A tryptophan set between a proline and a histidine marks the loop at the centre of this site on NirD, the small subunit of nitrite reductase. The binder was an antibody Fv. All structures and outcomes below came from computational prediction and may not reflect real binding.

Target sequence: MTVARVGDVAPGTGKAVVVGDREIALFNVDGTFYALDNTCPHQGGPLAEGWIEGTQVTCPWHAWTFKLTDGKMTLGDYASVEPFDVRVEDDQVQVSRNPRPA

Starting design: VH: EVQLVESGGGLVQPGGSLRLSCAASGFTSKNFIASWVRQAPGKGLEWVASIFSVGGHTDYADSVKGRFTISADTSKNTAYLQMNSLRAEDTAVYYCARLENPITFTYLWGQGTLVTVSS VL: DIQMTQSPSSLSASVGDRVTITCRASQDIIVFLAWYQQKPGKAPKLLIYSATSLQSGVPSRFSGSGSGTDFTLTISSLQPEDFATYYCQQLYDAPYTFGQGTKVEIK

A model of the two together, with the target as the first chain:
Amino acid sequence: MTVARVGDVAPGTGKAVVVGDREIALFNVDGTFYALDNTCPHQGGPLAEGWIEGTQVTCPWHAWTFKLTDGKMTLGDYASVEPFDVRVEDDQVQVSRNPRPA
Amino acid sequence: EVQLVESGGGLVQPGGSLRLSCAASGFTSKNFIASWVRQAPGKGLEWVASIFSVGGHTDYADSVKGRFTISADTSKNTAYLQMNSLRAEDTAVYYCARLENPITFTYLWGQGTLVTVSS
Amino acid sequence: DIQMTQSPSSLSASVGDRVTITCRASQDIIVFLAWYQQKPGKAPKLLIYSATSLQSGVPSRFSGSGSGTDFTLTISSLQPEDFATYYCQQLYDAPYTFGQGTKVEIK
Repeated sequence: MTVARVGDVAPGTGKAVVVGDREIALFNVDGTFYALDNTCPHQGGPLAEGWIEGTQVTCPWHAWTFKLTDGKMTLGDYASVEPFDVRVEDDQVQVSRNPRPA
Repeated sequence: EVQLVESGGGLVQPGGSLRLSCAASGFTSKNFIASWVRQAPGKGLEWVASIFSVGGHTDYADSVKGRFTISADTSKNTAYLQMNSLRAEDTAVYYCARLENPITFTYLWGQGTLVTVSS
Repeated sequence: DIQMTQSPSSLSASVGDRVTITCRASQDIIVFLAWYQQKPGKAPKLLIYSATSLQSGVPSRFSGSGSGTDFTLTISSLQPEDFATYYCQQLYDAPYTFGQGTKVEIK
């Protein structure tokens, strides 16, 4: 599922994209792309608009922080966000339709 | 390292206005949460307002909602609290607090600025 | 709104005593709780964040415990410089409420 071109998401930034019925947060970290469900499990804050440090994103509403690699909350096993597989092919960023299995 | 300096406090009549500033110096991130916390004489701490520097998400205590406006100017590393329709119960020391990294919890407090609302 | 009930409101203790202060949230706040120390005329100082994490530069005699609704700050061996007022604050959801404070006096 192509959702963006590589140049549409600057390094260090995120972008919300739609895959089927899901809104997915797509992140570019030094040329490596990650995808999480866009909806923070706390109160629905948009993770794509959060700030990125290393391979972690902080929700811009209440500062809940999640790992980009697996969607797990950095504080512990209190919450998680579904991660999606991402691949880049021919300048196209492609996101899986289904979340990565647990 | 990073220091926060509040300014703009003073004596004001009920119904008046003041604007508080919280200037950060030293190493700072463009990504931060600024908060104002106040303490009335002889009382405990009361959170007043917070703003996320990115996106501008704001929250307010019910006691100030509609009267106070928090804002940030990231180009100046400064947060502001515009206080309108001031009341005697707003008399307090106002502290600025700034969270720059929610993971390593780089959380800083200013020295406070006194706001006195009286006739 | 999440209410934070702190106890006791005050206590007197001797140097070397173990001091325990509790904070109870009116709803589950997971571990989104901070502890502060405040001395007269000074800004609050962060001691503990995320319920149990010791802030850099804070002496190891301070510790935090708890999750959910019940939280504890412990000073394992009270020192003269520890007399102050202590506050908890929940950081789970706005309004980010404080407990009413606990004044610790040295005998």

Numbering is sequential along each chain. Binder residues carry the prefix VH or VL, and unprefixed residues belong to NirD. Each trial was made on, and compared with, the best design so far, called the incumbent.

## Trial 1

The variant with VL A94E and VL Y96R behaved, in prediction, as a binder equivalent to the starting design, which remained the incumbent. In CDR-L3, the glutamate turned a glancing contact with H62 into a hydrogen bond, while the arginine only grazed W61 and H62, as the tyrosine had. An extra polar bond at this loop was evidently not enough.

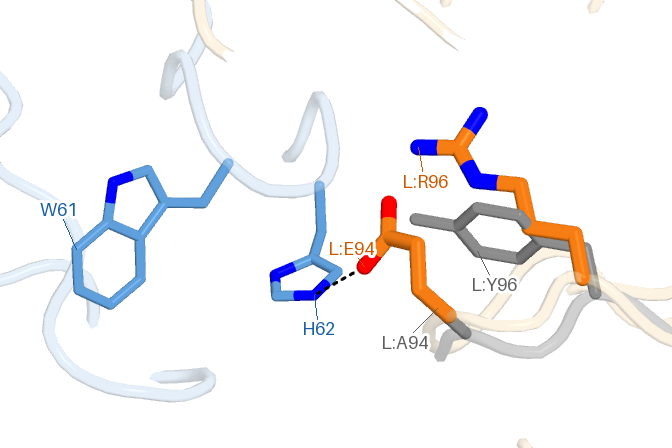
VL A94E and VL Y96R beside W61 and H62, with old side chains in gray, new ones in orange and target residues in blue. Each close-up shows one of several predicted models, with close polar atoms joined by dashes; the description keeps to bonds found in a majority of the models.

## Trial 2

The predicted effect of VH F32L and VL F32L on target engagement was negligible, and neither was kept. The VH leucine lost a marginal contact with W51. The VL leucine, in CDR-L1, held W64 and L75 but no longer reached M73, suggesting that this hydrophobic patch did not require an aromatic partner.

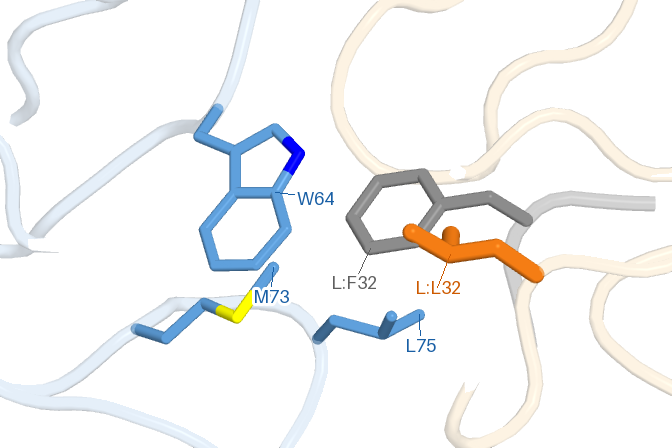
VL F32L with W64, M73 and L75.

## Trial 3

VH N31E with VL D93A likely made the Fv a looser binder in the model, so the incumbent stood. The glutamate lay against W51 as the asparagine had. The alanine gave up the aspartate's hydrogen bonds to Q43 and H62, although VH D59 took over at H62. Leaving Q43 without this partner was a plausible cost.

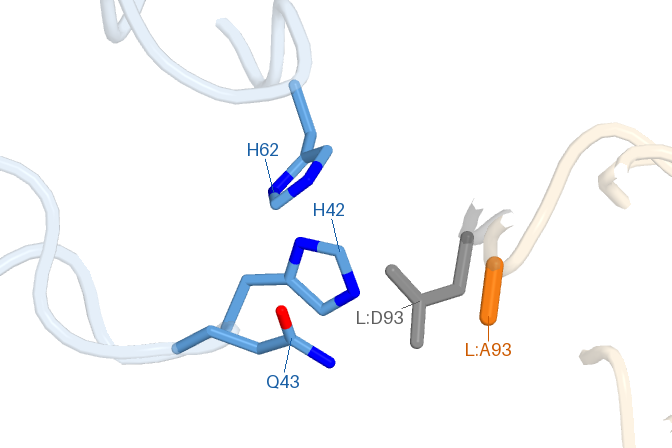
VL D93A with H42, Q43 and H62.

## Trial 4

Per the model, VH I103V and VL Y96D probably did not alter affinity, and both were set aside. The shorter valine in CDR-H3 kept T65 but lost Q56, and the aspartate fell out of contact with W61 and H62. Both lost contacts appeared dispensable.

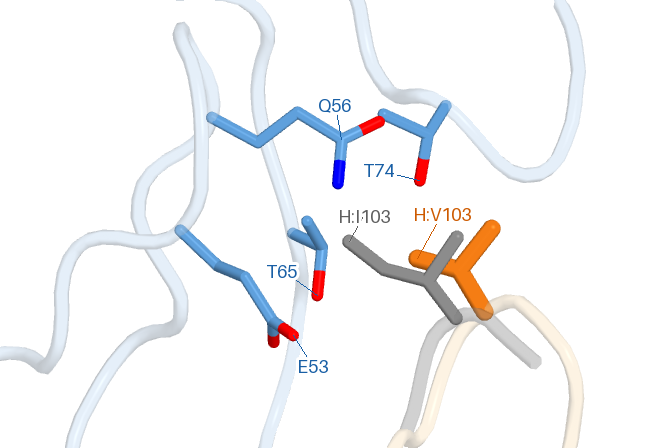
VH I103V with E53, Q56, T65 and T74.

## Trial 5

The variant carrying VH N101M and VL D93F was predicted to match the incumbent and did not replace it. The methionine forfeited a hydrogen bond to E53 and only brushed A63. The phenylalanine traded the aspartate's hydrogen bonds for packing against H42 and Q43, while VH H57 bonded to H62. Such packing, which alanine had not supplied, may have offset the polar losses.

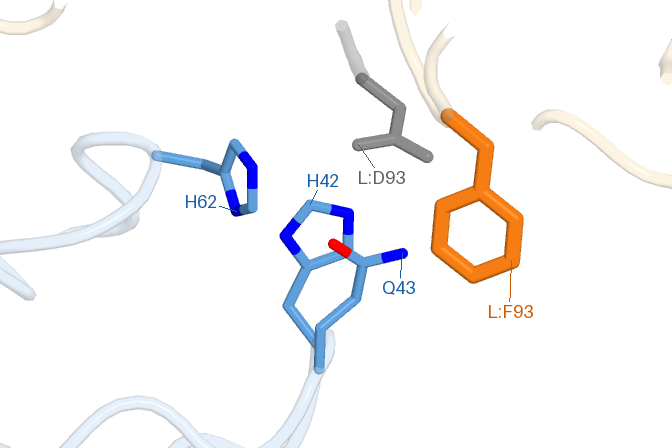
VL D93F with H42, Q43 and H62.

## Trial 6

With VH F52H and VH N101R, predicted target engagement was reduced, and the pair was dropped. The phenylalanine in CDR-H2 had rested on W51 and the stretch from P60 to A63, and the asparagine had bonded to E53. The variant could not be placed reliably. A polar ring may have suited that largely nonpolar surface poorly, but the arginine could equally have been responsible.

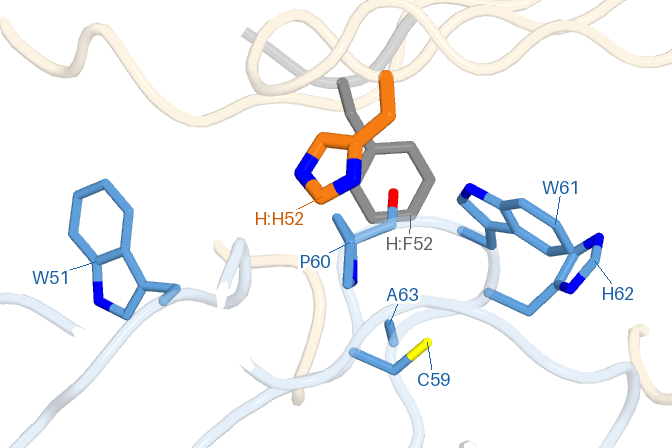
VH F52H with W51, C59, P60, W61, H62 and A63.

## Trial 7

VH F52V together with VL F32L likely gave a tighter binder in the model, and this became the incumbent. The valine confined itself to W51 and P60, and the leucine again held W64 and L75. Nearby, VH I33 reached A63, and both VH H57 and VH D59 hydrogen-bonded to H62, which VL D93 released. Removing the ring may have let CDR-H2 settle around H62. The neutral result of trial 2 pointed toward the valine, without isolating it.

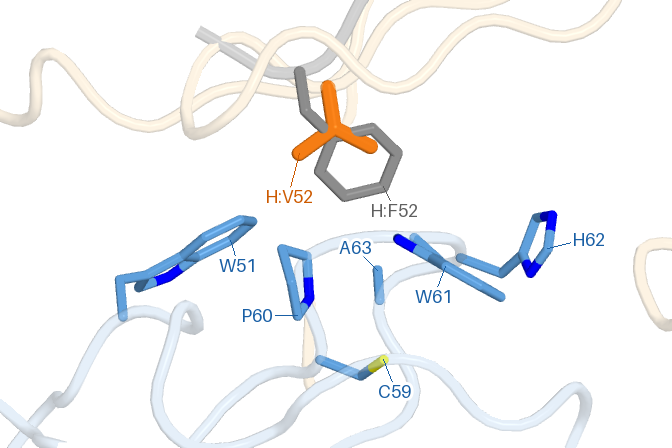
VH F52V with W51, C59, P60, W61, H62 and A63.

## Trial 8

According to the model, VL Y92L and VL D93E probably lowered affinity, and they were not retained. The leucine preserved both the backbone hydrogen bond to H42 and the packing on W64. The glutamate, one methylene longer than aspartate, lost the hydrogen bond to Q43 and scarcely met it. Reach therefore seemed to matter more than charge here, though the leucine was not tested separately.

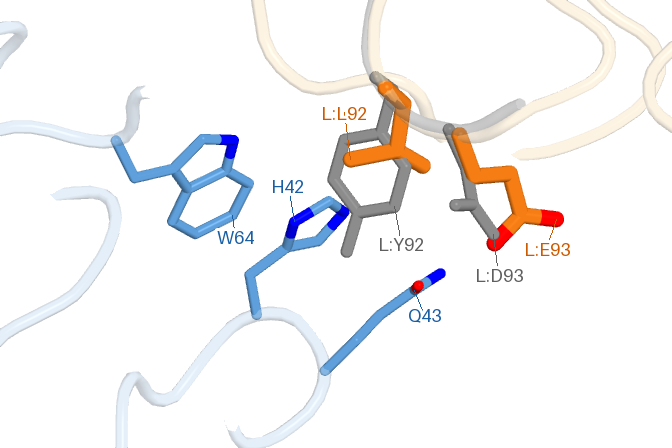
VL Y92L and VL D93E with H42, Q43 and W64.

## Trial 9

The variant with VL V31T and VL L32Y was modelled as a severely compromised binder and was discarded. The valine had lain against L75 and Y78, and the leucine against W64 and L75. No dependable binding pose remained. Both changes brought hydroxyl groups to a hydrophobic patch, where the cost of shedding their water may have gone unrepaid.

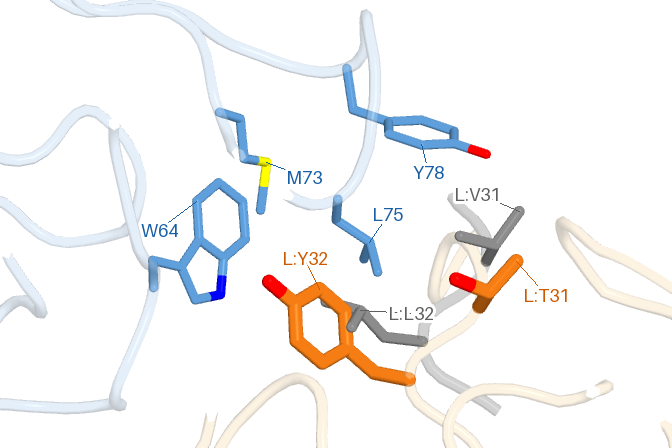
VL V31T and VL L32Y with W64, M73, L75 and Y78.

## Trial 10

After VH N31E and VL Y92H, computed target engagement was comparable to that of the incumbent, which stayed. The glutamate kept W51, the histidine kept W64 and the backbone bond to H42, and VL D93 gained a bond to H42. This tolerance of VH N31E made VL D93A the likelier cause of the decline in trial 3.

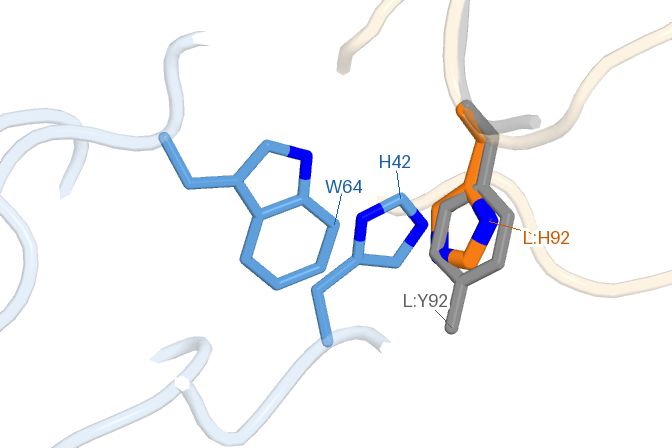
VL Y92H with H42 and W64.

## Trial 11

VH N31A and VL L32Y were expected to loosen binding, and neither was carried forward. The alanine lost contact with W51. The tyrosine packed on W64, M73 and L75 and added a hydrogen bond to W64, so its contacts did not explain the decline. Both variants containing it fared poorly, whereas phenylalanine had been tolerated. That cast suspicion on the hydroxyl, although the loss at W51 may also have counted.

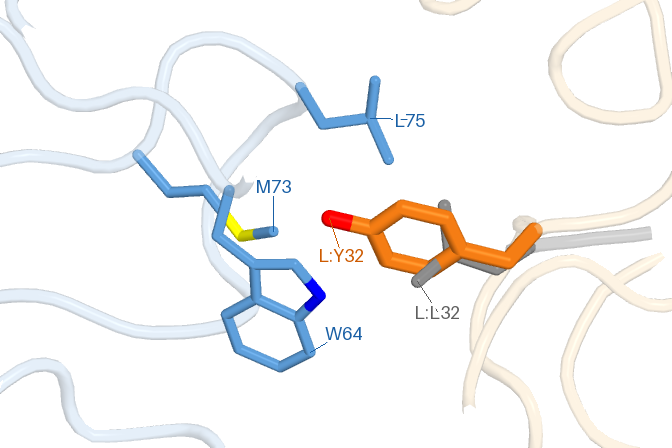
VL L32Y with W64, M73 and L75.

## Trial 12

Per the model, VH F105Q and VL V31P probably boosted affinity, and both entered the incumbent. The glutamine gave up the phenylalanine's packing on A63 and W64 and made no lasting contact. The proline kept L75 and Y78, while neighbouring VL I30 gained W64 and L75. Proline may have stiffened CDR-L1 in a favorable shape, or the departing ring may have eased crowding at W64.

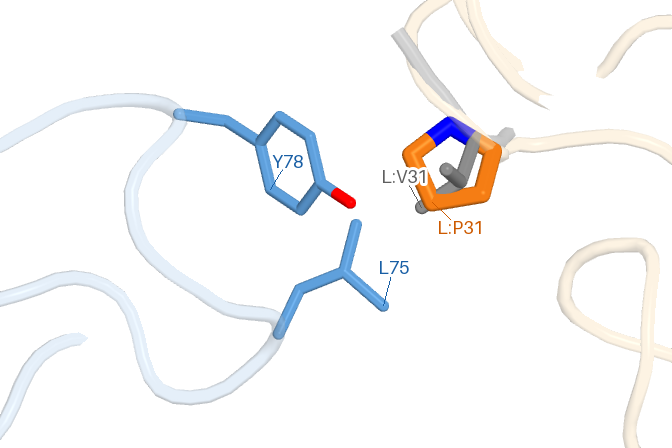
VL V31P with L75 and Y78.

## Trial 13

The variant bearing VH I33M and VL Y92Q behaved as an improved binder in prediction and became the incumbent. The methionine only skimmed H62 and A63, much as the isoleucine had skimmed A63. The glutamine shed the tyrosine's packing on H42 and W64 but retained the backbone bond to H42.

Elsewhere, VH Q105 hydrogen-bonded to the backbone of A63, VL D93 bonded to H42 and VH I103 reached T74. Meanwhile VH P102 left W51, and VL I30 and VL P31 left L75. The gain may have come from this wider resettling, and could not be assigned to either change.

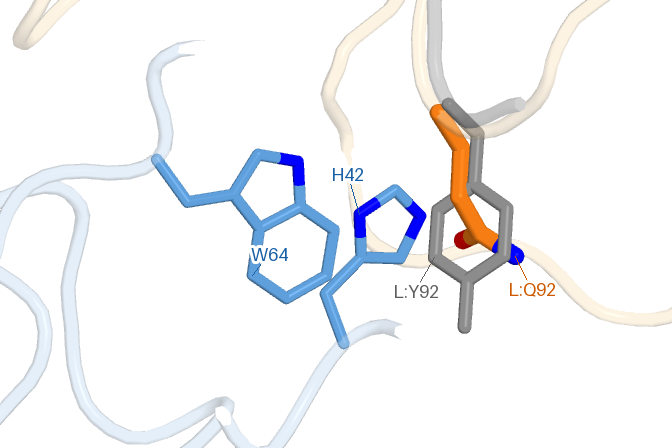
VL Y92Q with H42 and W64.

## Trial 14

With VH V52Q and VL P31M, predicted target engagement fell sharply, and the incumbent was retained. The valine had packed on W51 and P60, and the proline on Y78. The variant had no trustworthy pose. Glutamine, like histidine earlier, offered a polar group to a nonpolar surface, while methionine removed any rigidity the proline had provided. Either could have mattered.

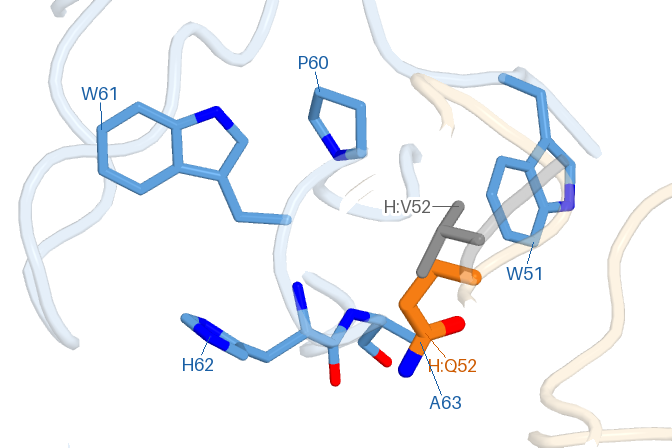
VH V52Q, with the variant laid onto the earlier design's pose, beside W51, P60, W61, H62 and A63.

## Trial 15

VH I103E and VH T104I likely made a looser binder in the model and were not adopted. The glutamate kept Q56 but lost T65 and T74, while VH position 104 stayed clear of the target as either residue. Since valine had held T65 without penalty, a nonpolar side chain against that threonine seemed the useful feature.

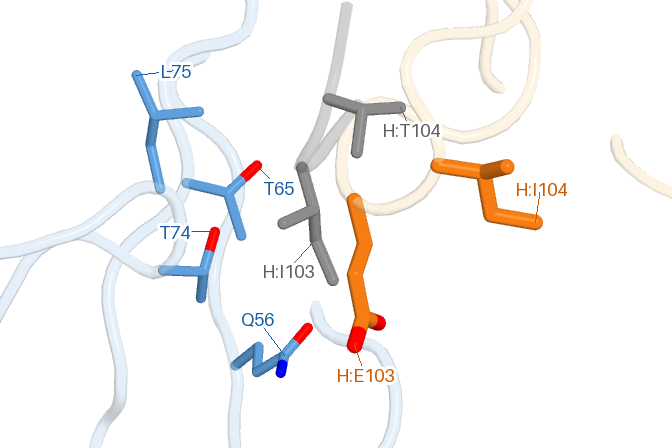
VH I103E and VH T104I with Q56, T65, T74 and L75.

## The resulting design

The best design was that of trial 13, carrying VH I33M, VH F52V, VH F105Q, VL V31P, VL F32L and VL Y92Q. It was predicted to bind far better than the starting design, with moderate confidence in the modelled interface.

Final design: VH: EVQLVESGGGLVQPGGSLRLSCAASGFTSKNFMASWVRQAPGKGLEWVASIVSVGGHTDYADSVKGRFTISADTSKNTAYLQMNSLRAEDTAVYYCARLENPITQTYLWGQGTLVTVSS VL: DIQMTQSPSSLSASVGDRVTITCRASQDIIPLLAWYQQKPGKAPKLLIYSATSLQSGVPSRFSGSGSGTDFTLTISSLQPEDFATYYCQQLQDAPYTFGQGTKVEIK

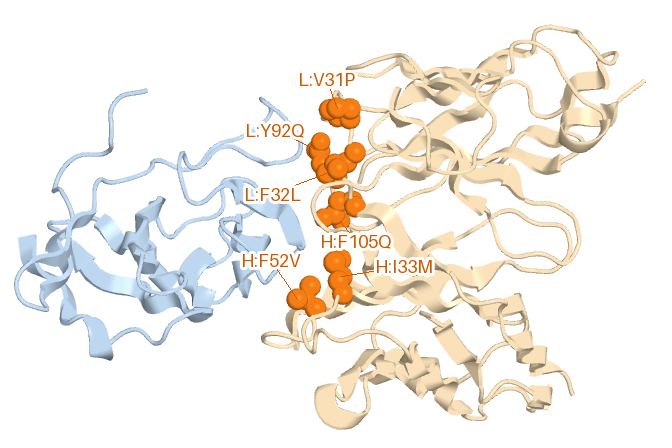
The whole final complex, with NirD in pale blue, the Fv in pale orange and side chains that differ from the start as orange spheres.

## What the predictions favored

Because changes came in pairs, the preferences at single positions were inferences. The predictions favored compact nonpolar side chains on the hydrophobic parts of NirD: VH V52 on W51 and P60, and VL I30, VL P31 and VL L32 across W64, M73, L75 and Y78. At VH 103 they favored isoleucine or valine against T65.

The histidines drew polar partners, with VH H57 and VH D59 at H62 and VL D93 at H42, while VH Q105 bonded to the backbone of A63. The backbone bond from VL 92 to H42 survived every side chain tried, and glutamine there belonged to the best design.

The predictions disfavored variants with polar residues at VH 52, hydroxyl-bearing residues at VL 31 or VL 32, glutamate at VH 103, and alanine or glutamate at VL 93. Added contacts alone were a poor guide, since every predicted improvement included the replacement of an aromatic ring with a smaller side chain.